Side-chain replacements in a minibinder against an Enterococcus nucleotidyltransferase domain

The surface covered by the binder lay on a nucleotidyltransferase domain-containing protein from Enterococcus. It took in exposed strands, the neighboring helices and a loop, with hydrophobic side chains set among charged ones. The binder, a helical miniprotein of 88 residues, met it with helices 1 and 3.

Target sequence: MKSDILMGIEKNLFLFSYFDNVYLFGSFLESERNFRDIDILLLYSAFSREIPTAVIEIRQALEGQFRYPIDITALSFEEEKNIGFLLRINNNYLKIK

Starting binder sequence: MRRRKIIRELIALFYFAVEQARPFARPAGLYRVFVRAARRVLRALVRRVAAAGDDVDDDDEDDVFERQKNFYKAYRRLALRAWLRRRR

Backbone model:
Amino acid sequence: MKSDILMGIEKNLFLFSYFDNVYLFGSFLESERNFRDIDILLLYSAFSREIPTAVIEIRQALEGQFRYPIDITALSFEEEKNIGFLLRINNNYLKIK
Amino acid sequence: MRRRKIIRELIALFYFAVEQARPFARPAGLYRVFVRAARRVLRALVRRVAAAGDDVDDDDEDDVFERQKNFYKAYRRLALRAWLRRRR
């Protein structure tokens, strides 16, 4: 199940072209079998008009492929630096891109 | 047509801002204030684009998106602050 989801995300890497970094985190990583959703962090360098549309497309594609809700957090690198998102999840993440 | 594309992009930005604020929807009253304010801005900008018709130029398009982006930044700042105050 987890390996199928990871393989499915890797086959869809083209969806993330507007984002420089992609991380999985949350219950998907913390639990082998009892996760309720898939948490994704997307990092971009500068906001553009394409970012909102790209997020919608990613969520729709991955929710259509998997039977789990896809919970996306999209931050610029500057925003992530300012709030310390990766530090607050205790560096418990898997970097896909 | 250009105005339809602009309106579709304004709507996408609105839903992006609302969805990015949803995990921070406690207390629910602050979230509803966000959504109402964002909807009002969206409605005003959509009306402006619709009234311009095919006469929307690059400067008008840039201004519309800058105004919407500034609202997004305001909501995002509040959503991120609320997230920072919560413990996981």

All structures were computed models of the complex, and all binding outcomes were predictions rather than measurements. Each round altered the baseline, meaning the best binder up to that point, and was compared with it.

Round 1. With leucine in place of Lys73, in binder helix 3, predicted binding went up sharply. Neither side chain held a steady contact with the target. Elsewhere, binder Gln20 came to rest against target Ala74, and binder Glu61 lost its contact and salt bridge with target Arg49. These changes did not explain so large a gain, although leucine may have suited the binder's own fold better. The variant became the baseline.

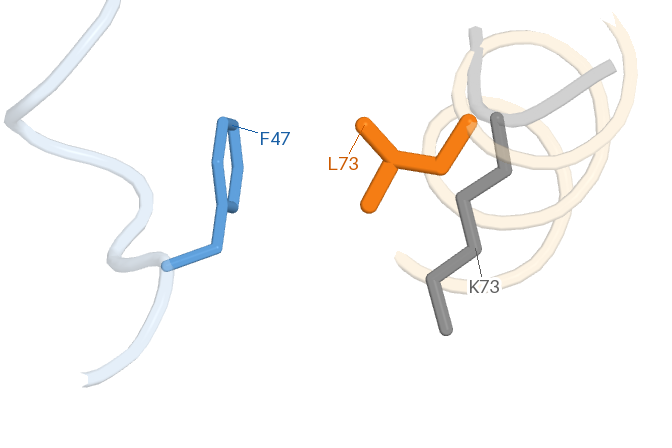
Leucine in place of binder Lys73, shown with target Phe47, with the old side chain in gray, the new one in orange and the target in blue. Each close-up shows one of several predicted models, with close polar atoms joined by dashes; the description keeps to bonds found in a majority of the models.

Round 2. The variant with lysine in place of Pro23, in helix 1, was predicted to be a stronger binder. Proline had made no lasting contact, whereas lysine formed a salt bridge with target Asp71, hydrogen-bonded to the backbone of target Ile72 and lay along Ile72 and Thr73. Its binder neighbor Phe24 also settled onto target Thr73 and Leu75. A long, positively charged side chain appeared to suit this acid-bearing strand, and removing proline may have helped the helix too. Lys23 was carried forward.

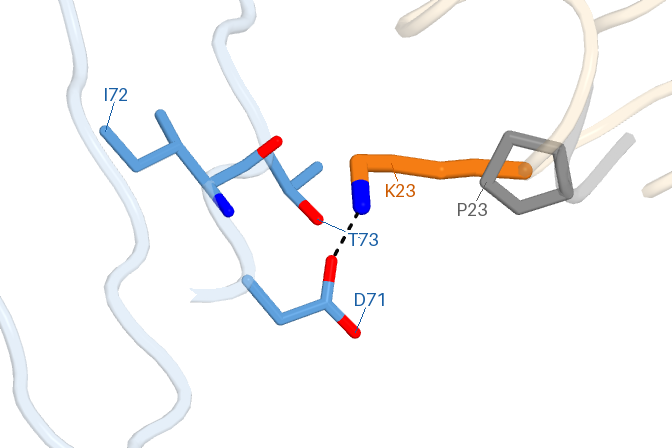
Lysine in place of binder Pro23, with target Asp71, Ile72 and Thr73.

Round 3. When glutamate in place of Phe24, in helix 1, was modeled, the complex was greatly destabilized. The phenyl ring had covered target Thr73, Leu75 and Phe85, and without it the binder could not be placed reliably. The likely cause was the exchange of a large hydrophobic group for a charge that would be costly to bury on this mostly nonpolar patch. Phe24 was retained.

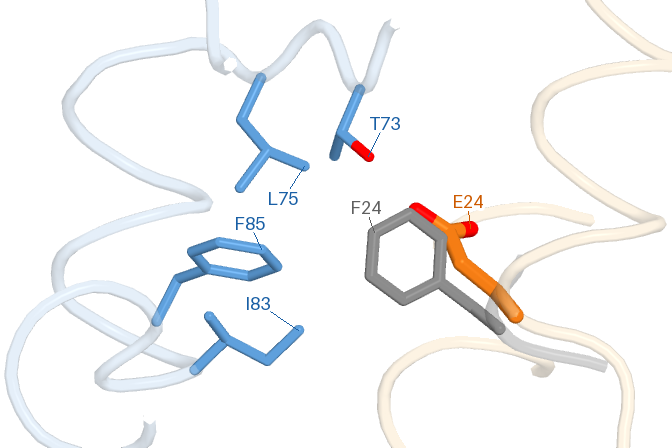
Glutamate in place of binder Phe24, with target Thr73, Leu75, Ile83 and Phe85.

Round 4. With asparagine in place of Leu84, in helix 3, predicted binding stayed about level. Leucine had touched target Ile83, and its backbone had hydrogen-bonded to target Arg88. Asparagine kept the Ile83 contact and traded that bond for one to the backbone of target Asn82. The position seemed not to need a hydrophobic side chain. The baseline was unchanged.

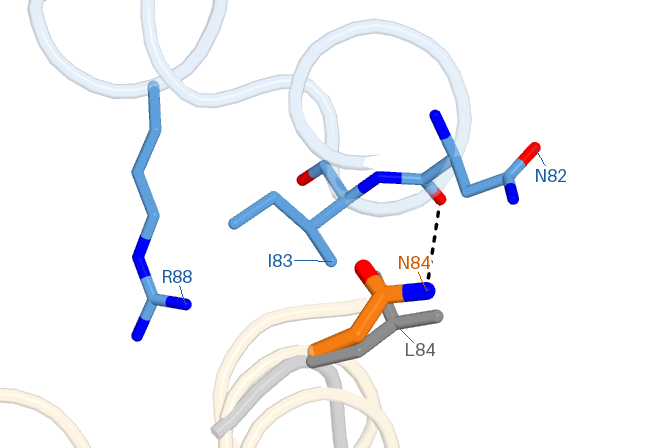
Asparagine in place of binder Leu84, with target Asn82, Ile83 and Arg88.

Round 5. Glutamine in place of Lys69, in helix 3, gave a binder predicted to be about equally effective. Both side chains leaned on target Phe47, which suggested that their aliphatic stems mattered more here than a charge. Target Arg49 meanwhile swapped salt-bridge partners, from binder Asp62 to binder Glu61. Lys69 stayed.

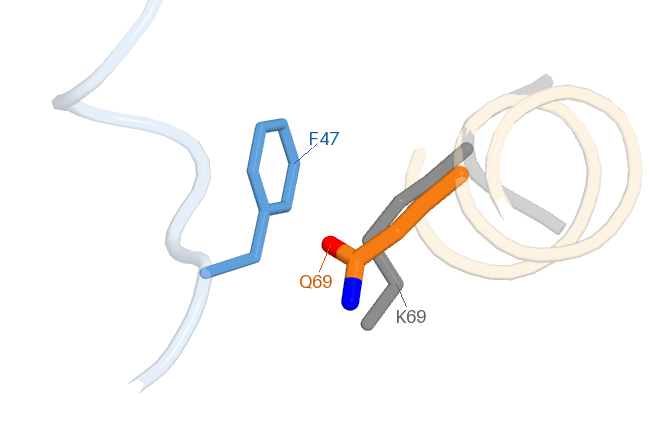
Glutamine in place of binder Lys69, with target Phe47.

Round 6. Modeling phenylalanine in place of Leu80, in helix 3, left the stability of the complex much as it was. Leucine had rested on target Glu79 and Ile83, while the larger ring met Ile83 and Phe85, and the binder shifted on the surface. Binder Lys5 gained a salt bridge with target Glu50, but binder Glu9 came near that same acid, and binder Phe16 left target Phe47, Ile51 and Ala74. Gains and losses may have canceled. Leu80 was kept.

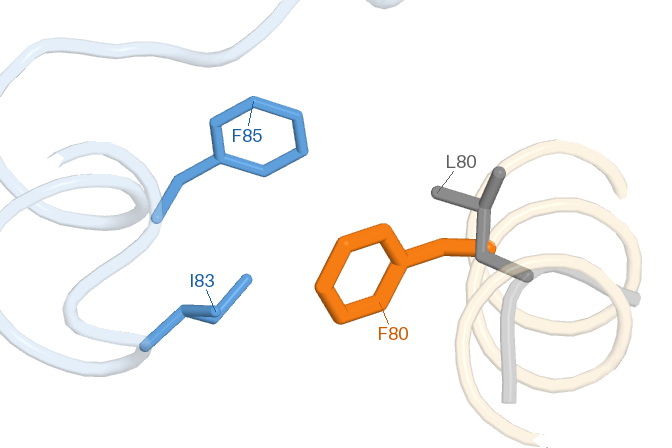
Phenylalanine in place of binder Leu80, with target Ile83 and Phe85 and the old binder laid onto the new pose.

Round 7. Binding was predicted to stay put with isoleucine in place of Arg86, in helix 3. Neither residue engaged the target steadily, which probably explained the tolerance. Binder Trp83 lost touch with target Phe85 and nearby backbone bonds to target Arg88 disappeared, while binder Glu61 regained its salt bridge with target Arg49. The replacement was not adopted.

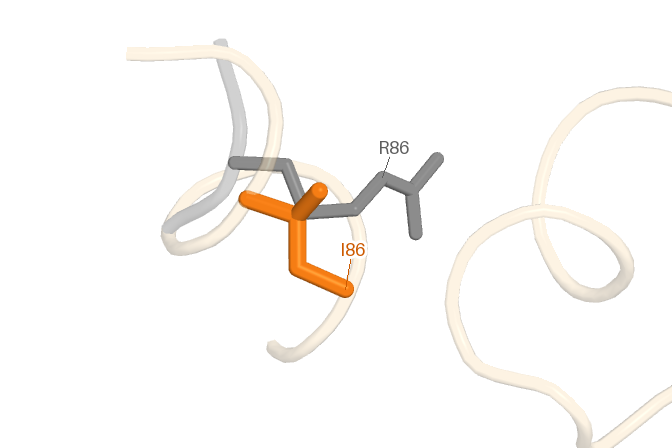
Isoleucine in place of binder Arg86, with no target residue close enough to be drawn.

Round 8. Phenylalanine in place of Leu13, in helix 1, together with aspartate in place of Glu61, in helix 3, made a stronger binder in the prediction. Leucine had reached only target Pro52, but the ring reached target Phe47 as well. Asp61 formed a salt bridge with target Arg49, which Glu61 had only grazed in the baseline. Binder Phe16 and Gln20 lost some contact around target Ala74. Either the wider aromatic coverage or the ion pair could have supplied the gain, and both replacements entered the baseline.

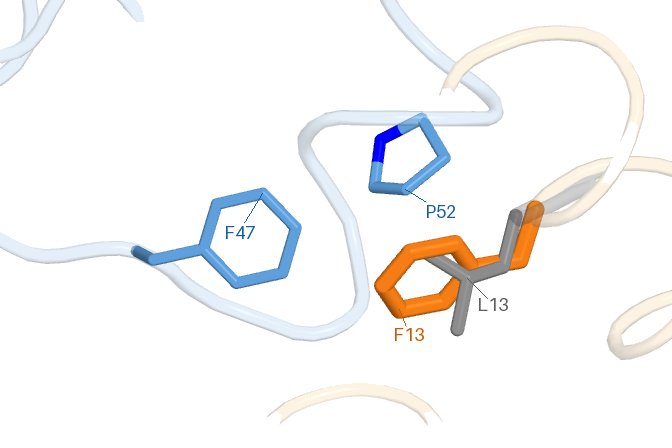
Phenylalanine in place of binder Leu13, with target Phe47 and Pro52.

Round 9. When glutamate in place of Lys23, leucine in place of Phe65 and serine in place of Leu84 were modeled together, the complex was strongly destabilized. On helix 1, Glu23 lost the salt bridge to target Asp71 and the bond to the target Ile72 backbone, and merely brushed Thr73. On helix 3, Leu65 kept target Arg49 but lost Phe47, while Ser84 preserved leucine's contacts. Binder Asp61 also lost its salt bridge. Reversing the charge beside Asp71 was a plausible cause, though it could not be separated from the other changes. All were discarded.

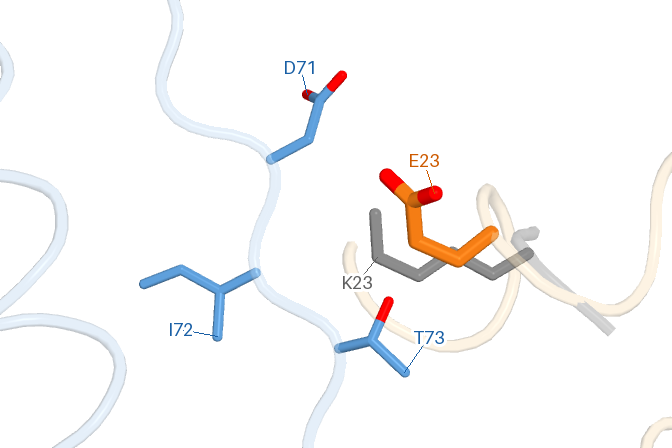
Glutamate in place of binder Lys23, with target Asp71, Ile72 and Thr73.

Round 10. With glutamate in place of Tyr15, in helix 1, predicted binding hardly moved. Tyrosine had no steady partner and glutamate only skimmed target Ile56, so the position appeared peripheral. Binder Glu19 gained contact with target Arg59, to no evident benefit. The baseline kept Tyr15.

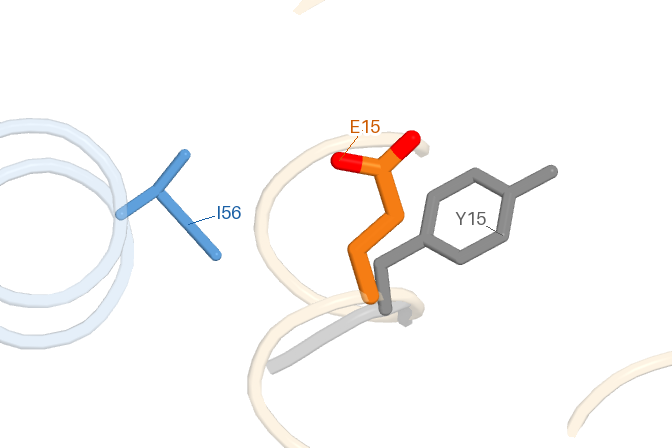
Glutamate in place of binder Tyr15, with target Ile56.

Round 11. A variant with threonine in place of Ala12, tyrosine in place of Phe16 and alanine in place of Leu84 was computed to bind more strongly. On helix 1, threonine made firm contact with target Ile56, which alanine had scarcely reached. Tyrosine kept the old ring's contacts with target Phe47, Ile51, Pro52 and Val55 and added Ile56. On helix 3, Ala84 retained leucine's contacts, and binder Leu80 gained target Leu75. Fuller coverage of the hydrophobic target helix was a reasonable explanation, but no single replacement could be credited. All three were carried forward.

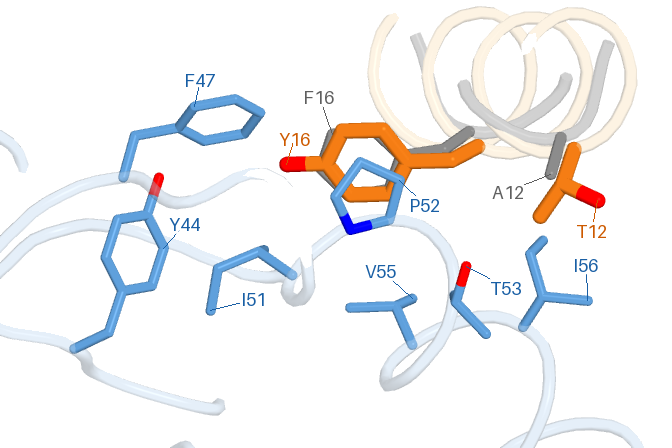
Tyrosine in place of binder Phe16 and threonine in place of binder Ala12, with target residues including Phe47, Ile51, Pro52, Val55 and Ile56.

Round 12. With aspartate in place of Glu19, in helix 1, the modeled complex was essentially unaffected. Glutamate had lain against target Arg59 and formed a salt bridge with it, whereas the shorter aspartate made only glancing contact with Arg59 and target Ile72. That ion pair seemed to contribute little, as is common when charges remain exposed to water. Glu19 remained.

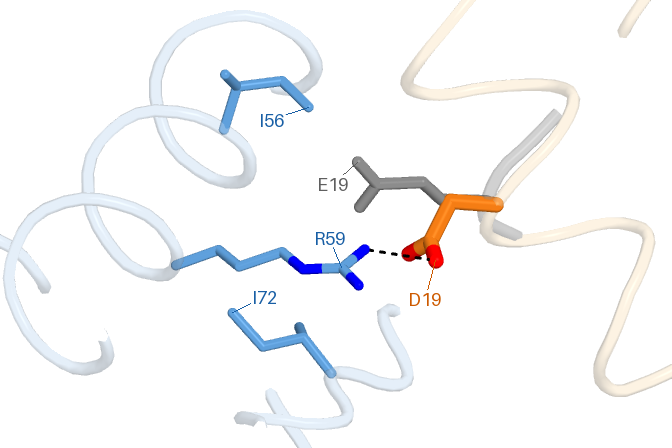
Aspartate in place of binder Glu19, with target Ile56, Arg59 and Ile72.

Round 13. Predicted binding held steady with glutamate in place of Tyr15, in helix 1, and glutamate in place of Asp61, in helix 3. Position 15 skimmed target Ile56 before and after. Glu61 kept the salt bridge to target Arg49 and, like binder Glu9, now lay against that side chain. Either acid apparently served at position 61, which hinted that Phe13 had mattered more in round 8. Neither replacement was kept.

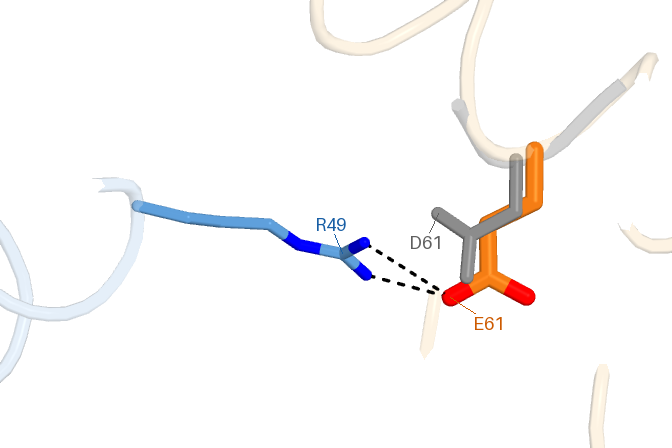
Glutamate in place of binder Asp61, with target Arg49.

Round 14. The variant with glycine in place of Arg26, in the loop after helix 1, was predicted to bind about as well as the baseline. The position had no stable target contact with either residue, so the side chain was probably dispensable. Binder Thr12 and Tyr16 slipped off target Ile56 without a clear penalty, which cast doubt on that contact as the source of the gain in round 11. Arg26 stayed.

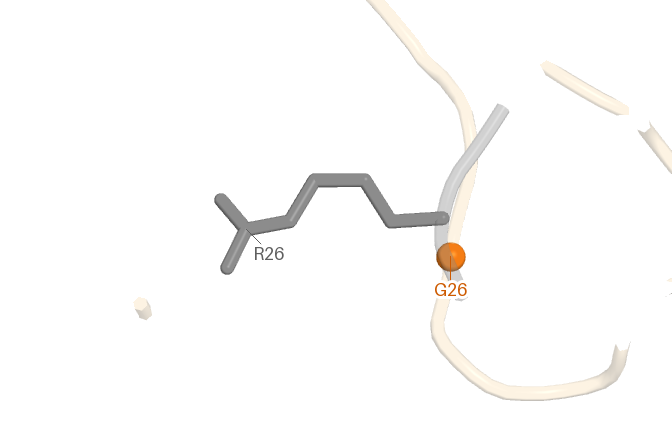
Glycine in place of binder Arg26, with no target residue within drawing range.

Round 15. When serine in place of Pro27, in the same loop, was modeled, the complex was about as stable as before. Neither residue held on to the target, and binder Thr12 and Tyr16 again lost target Ile56. The loop did not appear to need proline's rigidity for binding. The baseline stood.

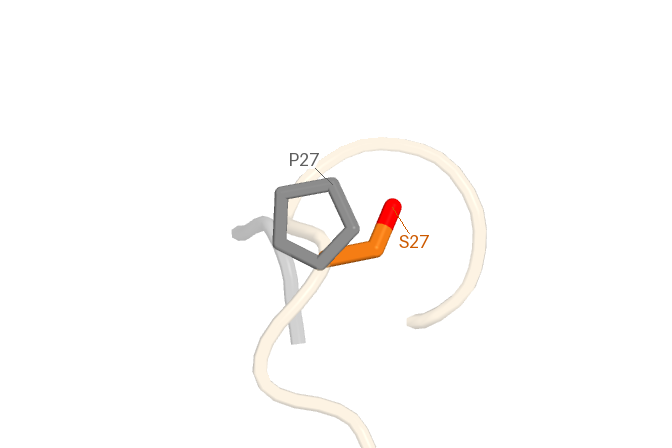
Serine in place of binder Pro27, with no target residue near enough to be shown.

Round 16. With alanine in place of Phe13, serine in place of Gln20 and glutamate in place of Trp83, predicted binding fell steeply. No trustworthy arrangement of the complex emerged. On helix 1, Phe13 had covered target Phe47 and Pro52, and Gln20 had hydrogen-bonded to the backbone of target Ile72 and Ala74. On helix 3, Trp83 had spread over target Ile83, Phe85 and Arg88. Alanine and serine were presumably too short to substitute, and glutamate ill suited to a largely nonpolar patch, but their individual shares were unknown. The variant was dropped.

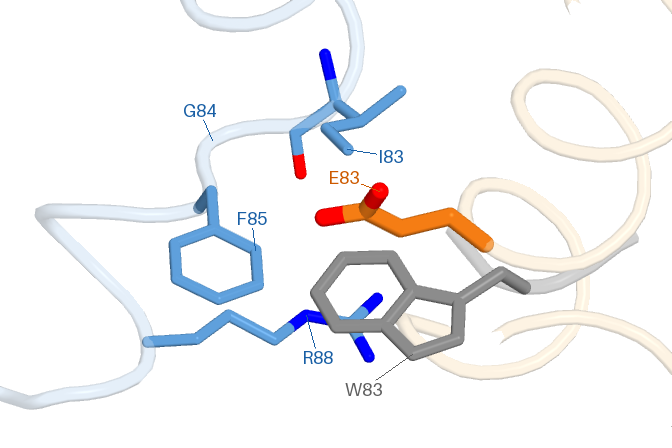
Glutamate in place of binder Trp83, laid onto the earlier design's pose, with target Ile83, Gly84, Phe85 and Arg88.

Round 17. Arginine in place of Ile7 and leucine in place of Tyr16, both in helix 1, yielded a weaker binder in the prediction. Position 7 made no steady target contact either way. Leu16 kept target Phe47, Pro52 and Val55 but lost Ile51 and Ile56. New contacts from binder Thr12 to target Pro52 and binder Tyr72 to target Phe47 evidently did not compensate. Leucine probably filled the site less well than a ring, although Arg7 could also have disturbed the binder's fold. Neither was carried forward.

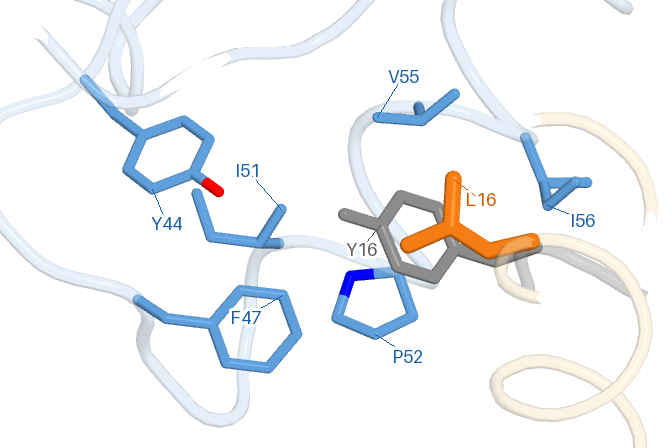
Leucine in place of binder Tyr16, with target Tyr44, Phe47, Ile51, Pro52, Val55 and Ile56.

The best design overall was the one from round 11, carrying Thr12, Phe13, Tyr16, Lys23, Asp61, Leu73 and Ala84. Its interface was modeled with confidence, and it was predicted to bind far better than the starting design.

Final binder sequence: MRRRKIIRELITFFYYAVEQARKFARPAGLYRVFVRAARRVLRALVRRVAAAGDDVDDDDDDDVFERQKNFYLAYRRLALRAWARRRR

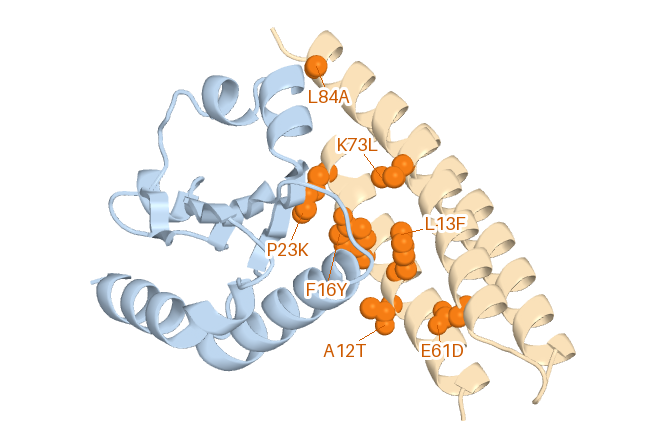
The whole final complex, with the target in pale blue, the binder in pale orange and the side chains that differ from the start as orange spheres.

The predictions favored a binder that covered two hydrophobic patches and bonded to the strand between them. Target Phe47, Ile51, Pro52 and Val55 were best served by aromatic rings at binder positions 13 and 16, with binder Phe65 alongside. Target Leu75, Ile83 and Phe85 were covered by large nonpolar side chains at binder positions 24, 80 and 83, of which Phe24 had the most direct support. Along the strand, the favored designs had Gln20 reaching the target backbone and a positive Lys23 facing target Asp71. Binder acids at positions 9, 61 and 62 complemented target Arg49, and binder Arg76 paired with target Glu79, though it was never varied. Leucine was strongly preferred to lysine at binder position 73, for reasons the contacts did not reveal.

Binder positions 15, 19, 26, 27, 69, 84 and 86 tolerated the replacements tried. The predictions argued most clearly against an acid at position 24. On the evidence of combined replacements only, they also disfavored acids at positions 23 and 83 and smaller side chains at positions 13, 16, 20 and 65.